The target is a heme-binding protein from Alphaproteobacteria.

Target sequence: MWTKLVLTTQDARHIMNAARVEATRRRLEVSIAVVDDAGILILLERLEGARLHTPDAATLKARTAAIARTTTATLQGQVSTNPALLSFPGRMPLSGGVPLVFQEHIVGGVGSSGAQPDEDEAVCQAALVALRELPING

Starting binder sequence: GYAAQLAWLRERIQQMRLVIYYFKEDADYDYARGRREGPAAMADAERSFSRGFLRIIQDHLAELQRQYRAVAKAAGL

Here is the predicted structure of the unmutated complex.
Amino acid sequence: MWTKLVLTTQDARHIMNAARVEATRRRLEVSIAVVDDAGILILLERLEGARLHTPDAATLKARTAAIARTTTATLQGQVSTNPALLSFPGRMPLSGGVPLVFQEHIVGGVGSSGAQPDEDEAVCQAALVALRELPING
Amino acid sequence: GYAAQLAWLRERIQQMRLVIYYFKEDADYDYARGRREGPAAMADAERSFSRGFLRIIQDHLAELQRQYRAVAKAAGL
């Protein structure tokens, strides 16, 4: 039996709040999703004005990043040189998904949809920064 | 069996349709910004929109649809 770090709902709210603040500061009309390390949705926030596709897209990007353990921007680049990667089930290989890493462990994923690729990634990076700032006892 | 193959192909086709839809929705938004905001924003939209990537995902969908039709025909459908 192994123990592992898990993202709590309270942790997910903390990192979602940081992502929302960044998206609002940039005036972005996005949806933001936080998933656990199995890719299961914890929180979804559709900001005002976010288009109809963005909640589902953000969720799939977050899940993809958590499961593939890499950014969806990286996956998008890999598909361009290796289209066989499109055969993997359940993947959304569009930029805007980032693995949530705490103390070198992937604890989940965050996704943003509805802005330009670099803007969606900046929203996700704000969540990752907030995660890294959570207190550690030890 | 044929039924399992058709179900798997249908799921893959639906997944690829979603990927293409989300890619086009993001591109449509980016180009609309480019038209409003001028040449710098248009250049950004062009950089973000890969015609090569779109062709790759559209070709993959077409291949899955071809495979579905072939399996359906083999199954007598």

All structures and binding outcomes here are computational predictions, and none has been measured.

Step 1 makes Tyr22→Trp in the binder's first helix, where the tyrosine rests against target His53, Ala57 and Met92. The substitution is predicted to help binding, and the variant becomes the working design. Tryptophan keeps those contacts and reaches target Asp56 and Leu60. This partly nonpolar patch may prefer a ring without tyrosine's hydroxyl.

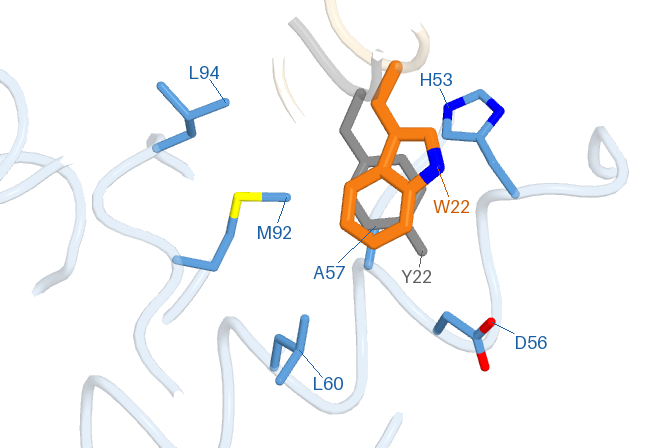
Tyr22→Trp beside target His53, Asp56, Ala57, Leu60 and Met92, with the old side chain gray, the new one orange and target residues blue. Each close-up shows one of several predicted models, with close polar atoms joined by dashes; the text goes by what most predictions agree on, which may be fewer bonds.

Step 2, Arg33→Gln, replaces a first-helix residue that forms a salt bridge with target Glu119. Should it be adopted, the target is expected to be held far more weakly, so arginine stays. Glutamine makes no lasting target contact. Losing the long, positive side chain probably matters, though not necessarily through that bridge.

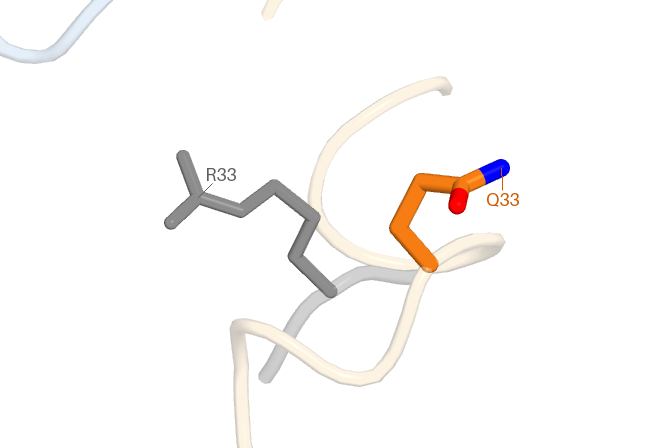
Arg33→Gln, with the old binder laid onto the new pose.

Step 3 is Arg12→Ile/Asp44→Gln. First-helix Arg12 touches target Pro89 and hydrogen-bonds to the Ser87 backbone, while second-helix Asp44 grazes target Gln116. In sum, the prediction is a neutral change, and neither is kept. Ile12 trades the hydrogen bond for contact with target Phe88, and Gln44 hydrogen-bonds to Gln116. The effects may cancel, or both may be small.

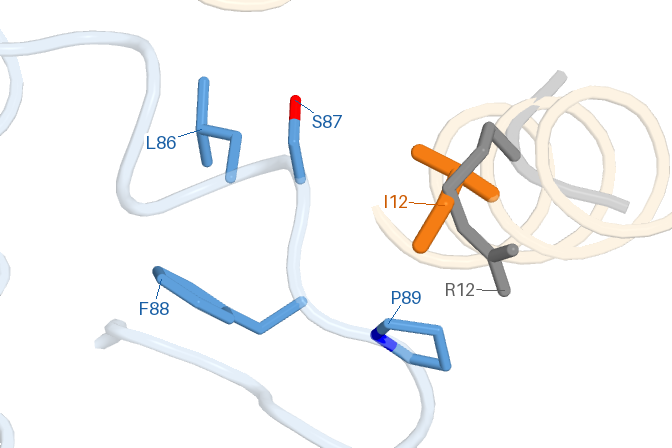
Arg12→Ile beside target Ser87, Phe88 and Pro89.

Step 4, Trp22→Phe, shrinks the ring lying against target His53, Asp56, Ala57, Leu60 and Met92. Against the working design, predicted binding is a tie, and tryptophan stays. Phenylalanine loses Leu60, but binder Val19 gains target Met92 and Pro93, perhaps compensating.

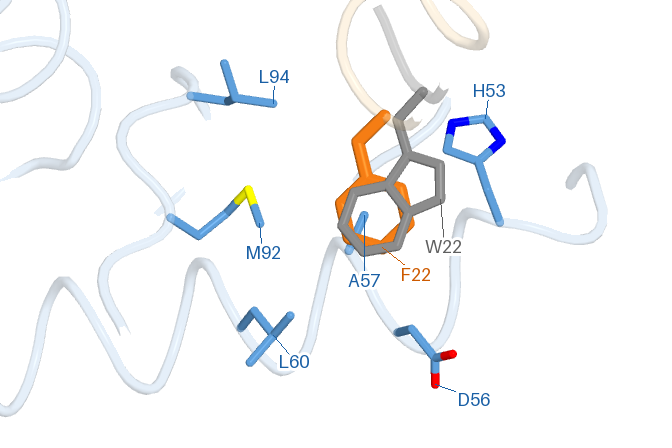
Trp22→Phe beside target His53, Leu60 and Met92.

Step 5 is Asp30→Leu/His60→Ser. First-helix Asp30 touches target Gln116, and third-helix His60 meets target Pro83 and Leu86 and hydrogen-bonds to Ser87. The pair neither helps nor hurts modelled binding and is dropped. Leu30 adds target Ala115 while Ser60 gives up most of histidine's contact, so a gain may offset a loss.

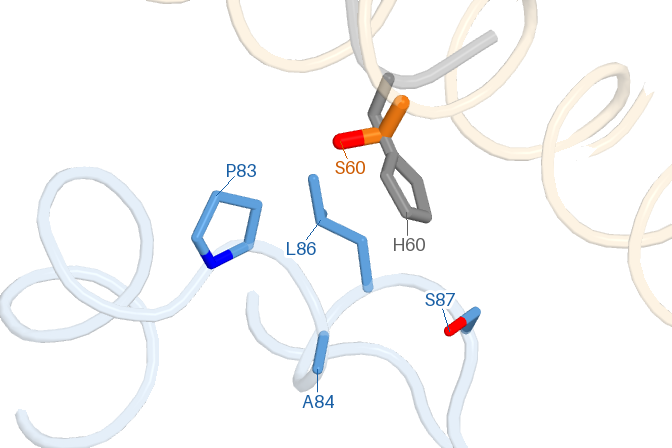
His60→Ser beside target Pro83, Leu86 and Ser87.

Step 6, Ile57→Val, trims a third-helix residue touching target Leu86. If adopted, it is predicted to hold the target about equally tightly, and isoleucine stays. Valine still reaches Leu86, suggesting that the extra carbon is dispensable.

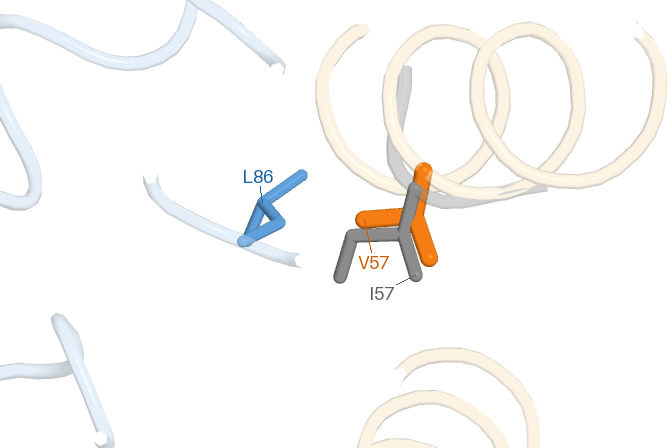
Ile57→Val beside target Leu86.

Step 7, Asp30→Tyr/Asp44→Glu, replaces two aspartates that touch target Gln116, the latter only faintly. The computed verdict is an improvement, and both enter the working design. Tyr30 lies against target Ala115 and Gln116, and Glu44 hydrogen-bonds to Gln116. Binder Ser48 and Phe49 also close on Gln116, although binder Arg33 loses its salt bridge. Fuller coverage of this target loop may explain the gain, which cannot be assigned to either substitution alone.

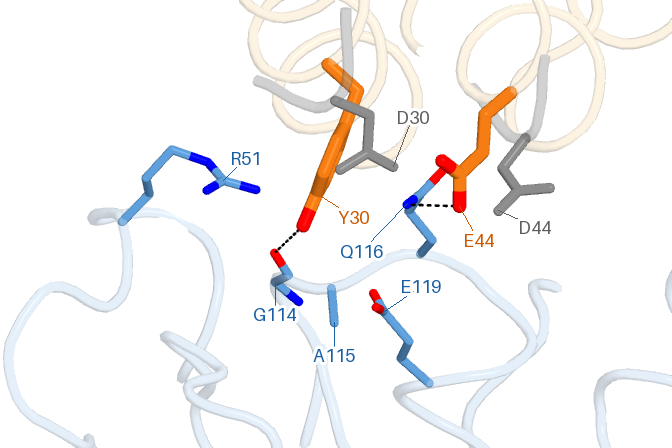
Asp30→Tyr/Asp44→Glu beside target Gly114, Ala115, Gln116 and Glu119.

Step 8, Tyr29→Gln, removes a first-helix ring resting on target Arg51. In predicted binding, a large advantage goes to the working design, which is retained. Glutamine still touches Arg51, but binder Asp26 loses its salt bridge to that residue, even as binder Arg33 regains its own. The ring may hold the target arginine in a useful position.

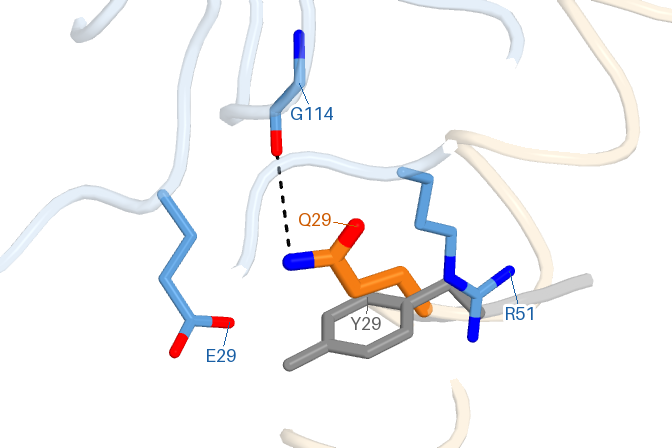
Tyr29→Gln beside target Glu29, Arg51 and Gly114.

Step 9 repeats Trp22→Phe, now with binder Tyr30 and Glu44 present and the tryptophan still touching target His53, Asp56, Ala57, Leu60 and Met92. Here the substitution helps predicted binding and is carried forward. Phenylalanine keeps all these contacts, including the Leu60 contact lost in step 4. Binder Leu18 and Val19 gain target Met92, and Val19 also gains target Pro93. The smaller ring may let the helix settle closer, a benefit that appears to depend on the surrounding sequence.

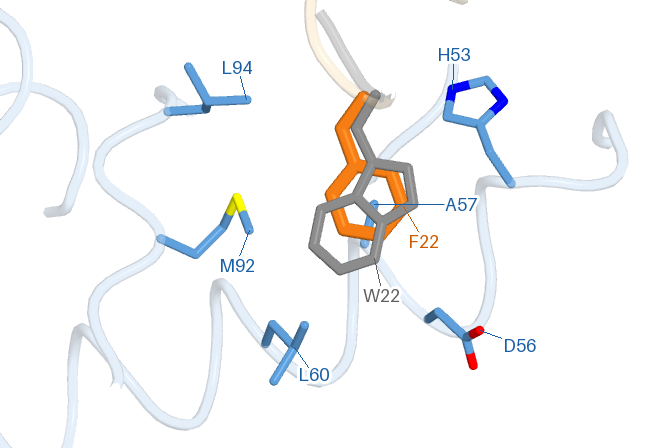
Trp22→Phe beside target His53, Asp56, Ala57, Leu60 and Met92.

Step 10, Phe49→Leu, alters a binder loop residue lying against target Gln116 and Pro117. Were it adopted, the modelled hold on the target would be far weaker, so it is rejected. Leucine has no stable target contact, and binder Phe22 loses target Leu60. The reach and flat face of the ring probably matter more than hydrophobicity alone.

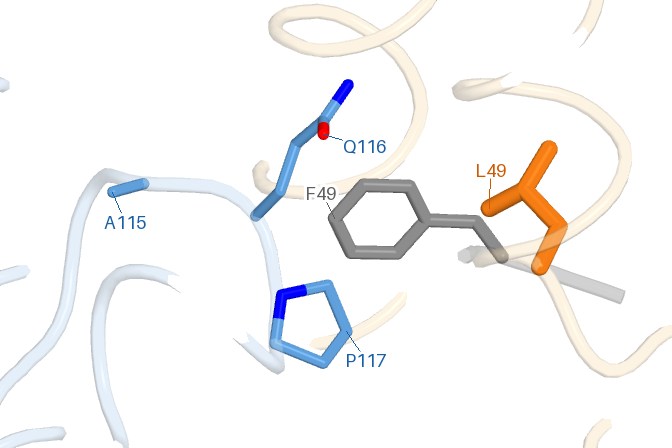
Phe49→Leu beside target Ala115, Gln116 and Pro117.

Step 11, Phe53→Tyr, adds a hydroxyl to a third-helix ring touching target Gln76, Val79 and Leu94. Overall, the change is computed to be neutral and is not kept. Tyrosine exchanges the Leu94 contact for a hydrogen bond to the target Pro93 backbone, apparently an even trade.

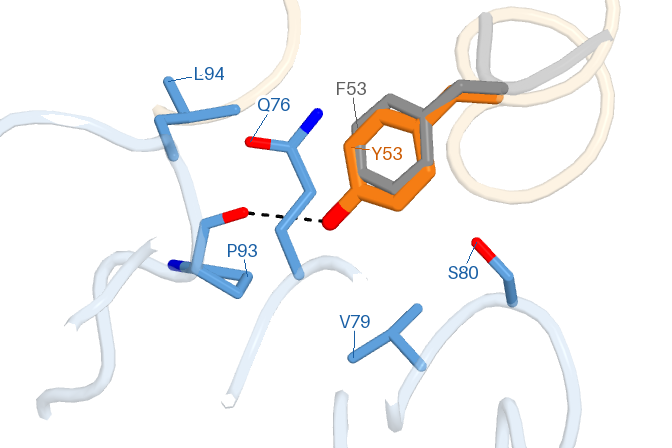
Phe53→Tyr beside target Gln76, Val79, Pro93 and Leu94.

Step 12, Glu44→Leu, replaces a side chain that touches and hydrogen-bonds to target Gln116. The variant ties with the working design in predicted binding, and glutamate stays. Leucine keeps the contact without the hydrogen bond, suggesting that the bond contributes little.

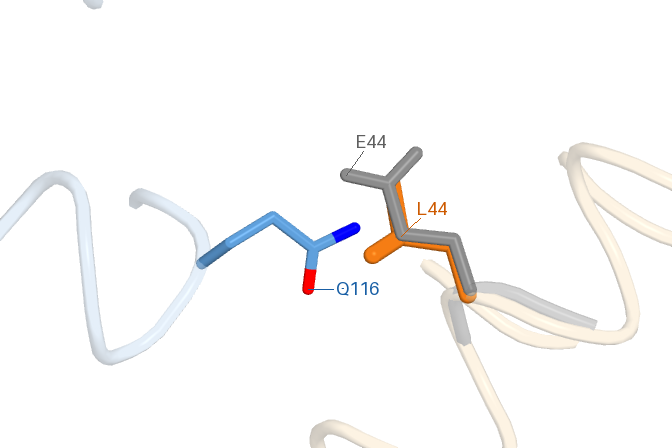
Glu44→Leu beside target Gln116.

Step 13, Ser48→Gln, lengthens a second-helix residue that hydrogen-bonds to target Gln116 and touches Pro117. Computed binding is neither helped nor hurt, and serine stays. Glutamine hydrogen-bonds to target Asp118 instead, while binder Glu44 loses its packing against Gln116. The new bonds may merely replace what is lost.

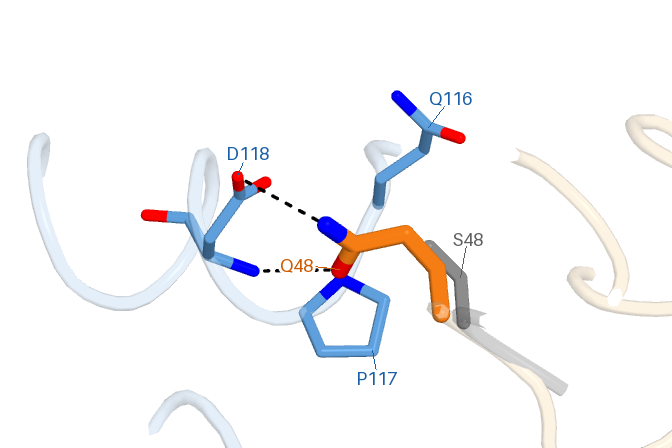
Ser48→Gln beside target Gln116, Pro117 and Asp118.

Step 14, Gln15→Met, replaces a first-helix amide that hydrogen-bonds to the backbone of target Leu86, Phe88 and Gly90. Should it be adopted, the target is expected to be held about as tightly, and glutamine stays. Methionine lies against target Leu60, Arg91 and Met92, while binder Trp8, Glu11 and Arg12 gain hydrogen bonds to the target backbone. Together these may make up for the amide.

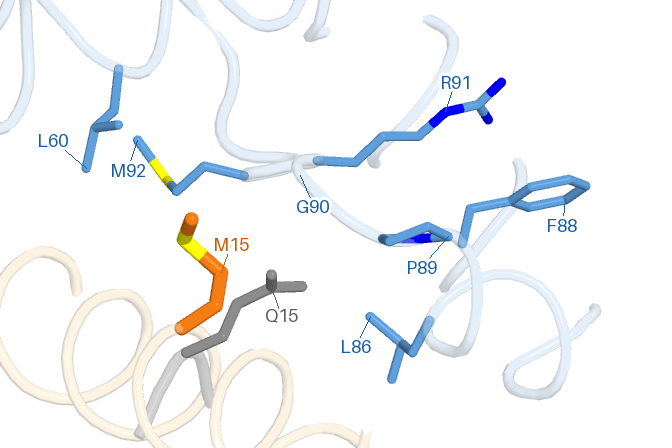
Gln15→Met beside target Leu60, Leu86 and Phe88 through Met92.

Step 15, Leu18→Val, shortens a first-helix residue touching target Met92. The prediction amounts to a neutral change, and leucine stays. Valine only brushes target Leu60 and Met92, and binder Val19 loses target Pro93 and Leu94. The contacts do not explain why these losses are tolerated.

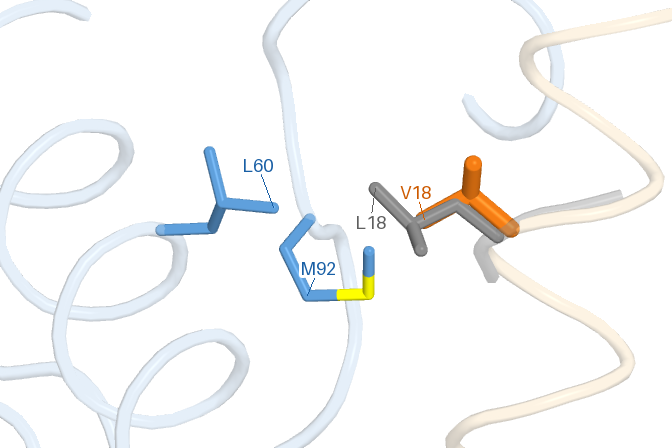
Leu18→Val beside target Leu60 and Met92.

Step 16 is Tyr2→Asp/His60→Tyr. First-helix Tyr2 has no persistent target contact, whereas His60 touches target Leu86 and hydrogen-bonds to Ser87. Against the working design, modelled binding is level, and neither is kept. Asp2 also stays out of contact. Tyr60 preserves histidine's interactions and adds target Pro83 and Ala84, which may be too peripheral to matter.

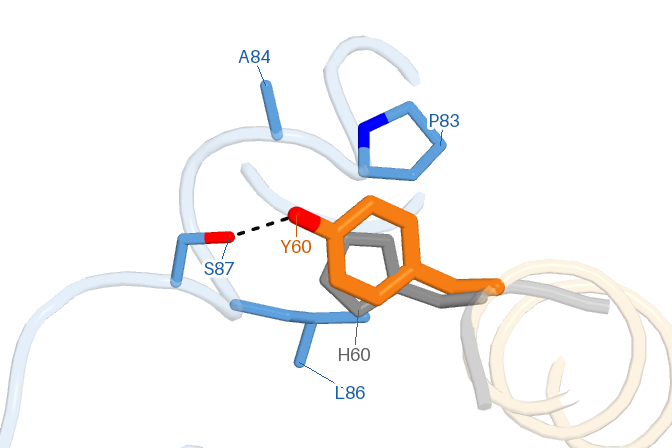
His60→Tyr beside target Pro83, Ala84, Leu86 and Ser87.

Step 17, His60→Trp, enlarges that same ring beside target Leu86 and Ser87. It neither aids nor impairs predicted binding, and histidine stays. Tryptophan makes the same contacts as tyrosine. Since serine was also tolerated within a pair, this position seems to contribute little.

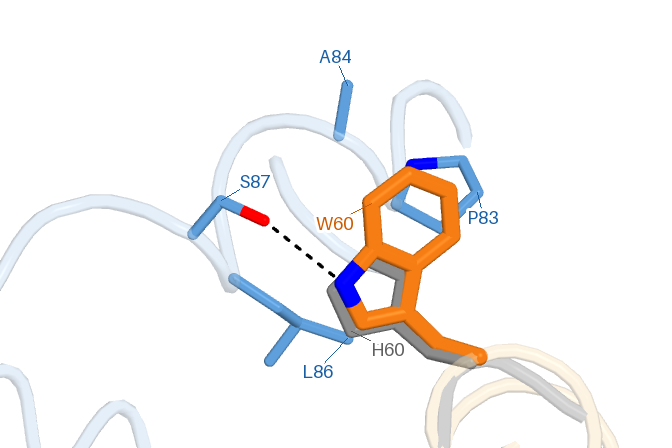
His60→Trp beside target Pro83, Ala84, Leu86 and Ser87.

Step 18, Arg33→Ser, replaces an arginine that now only grazes target Gln116. With it, the target is predicted to be held far more weakly, so arginine stays. Serine makes no lasting contact, and distant binder Gln15 loses hydrogen bonds to target Phe88 and Gly90. Arginine's direct contacts do not explain so large a loss. Longer-range attraction to target Glu119 and Asp120, or support of the binder's fold, would fit both substitutions tried here.

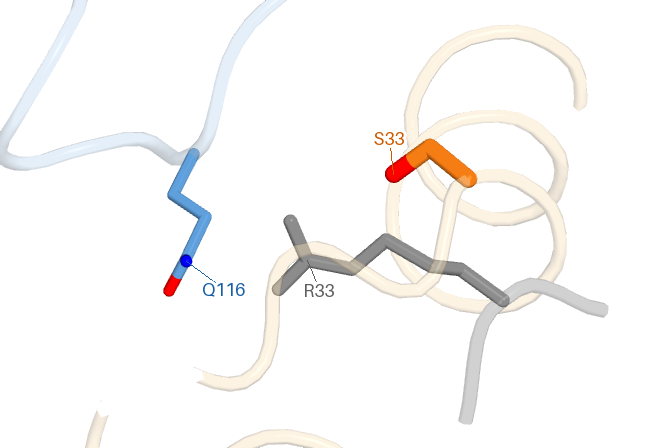
Arg33→Ser beside target Gln116.

The best design is that of step 9, which carries Tyr22→Phe/Asp30→Tyr/Asp44→Glu relative to the start. It ranks far above the start in predicted binding, and its interface is modelled with confidence.

Final binder sequence: GYAAQLAWLRERIQQMRLVIYFFKEDADYYYARGRREGPAAMAEAERSFSRGFLRIIQDHLAELQRQYRAVAKAAGL

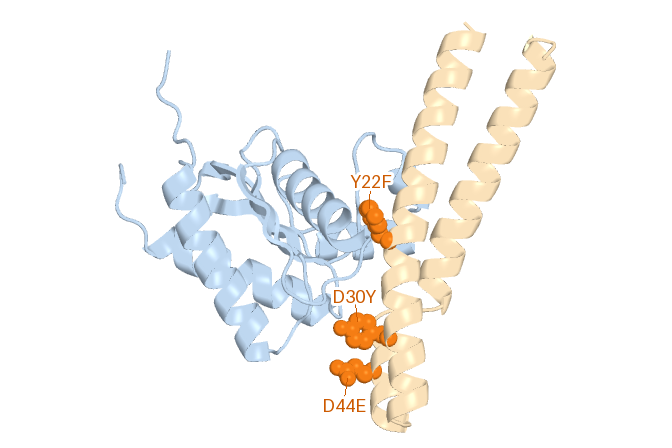
The final complex, with the target pale blue, the binder pale orange and the side chains that differ from the start as orange spheres.

The predictions favor a binder with aromatic rings at several separate patches: Phe22 among target His53, Ala57, Leu60 and Met92, Tyr29 against target Arg51, and Phe49 on target Gln116 and Pro117. At binder position 22, tryptophan outranks tyrosine, and phenylalanine matches or exceeds tryptophan depending on context. The predictions also favor arginine at 33, and Tyr30 together with glutamate or leucine at 44 to cover target Gln116.

The substitutions to avoid are Tyr29→Gln, Phe49→Leu and the replacement of Arg33 by glutamine or serine, each a large predicted loss. Binder positions 12, 15, 18, 48, 53, 57 and 60 tolerate the alternatives tried, some only tested in pairs, and added contacts or hydrogen bonds there bring no computed gain.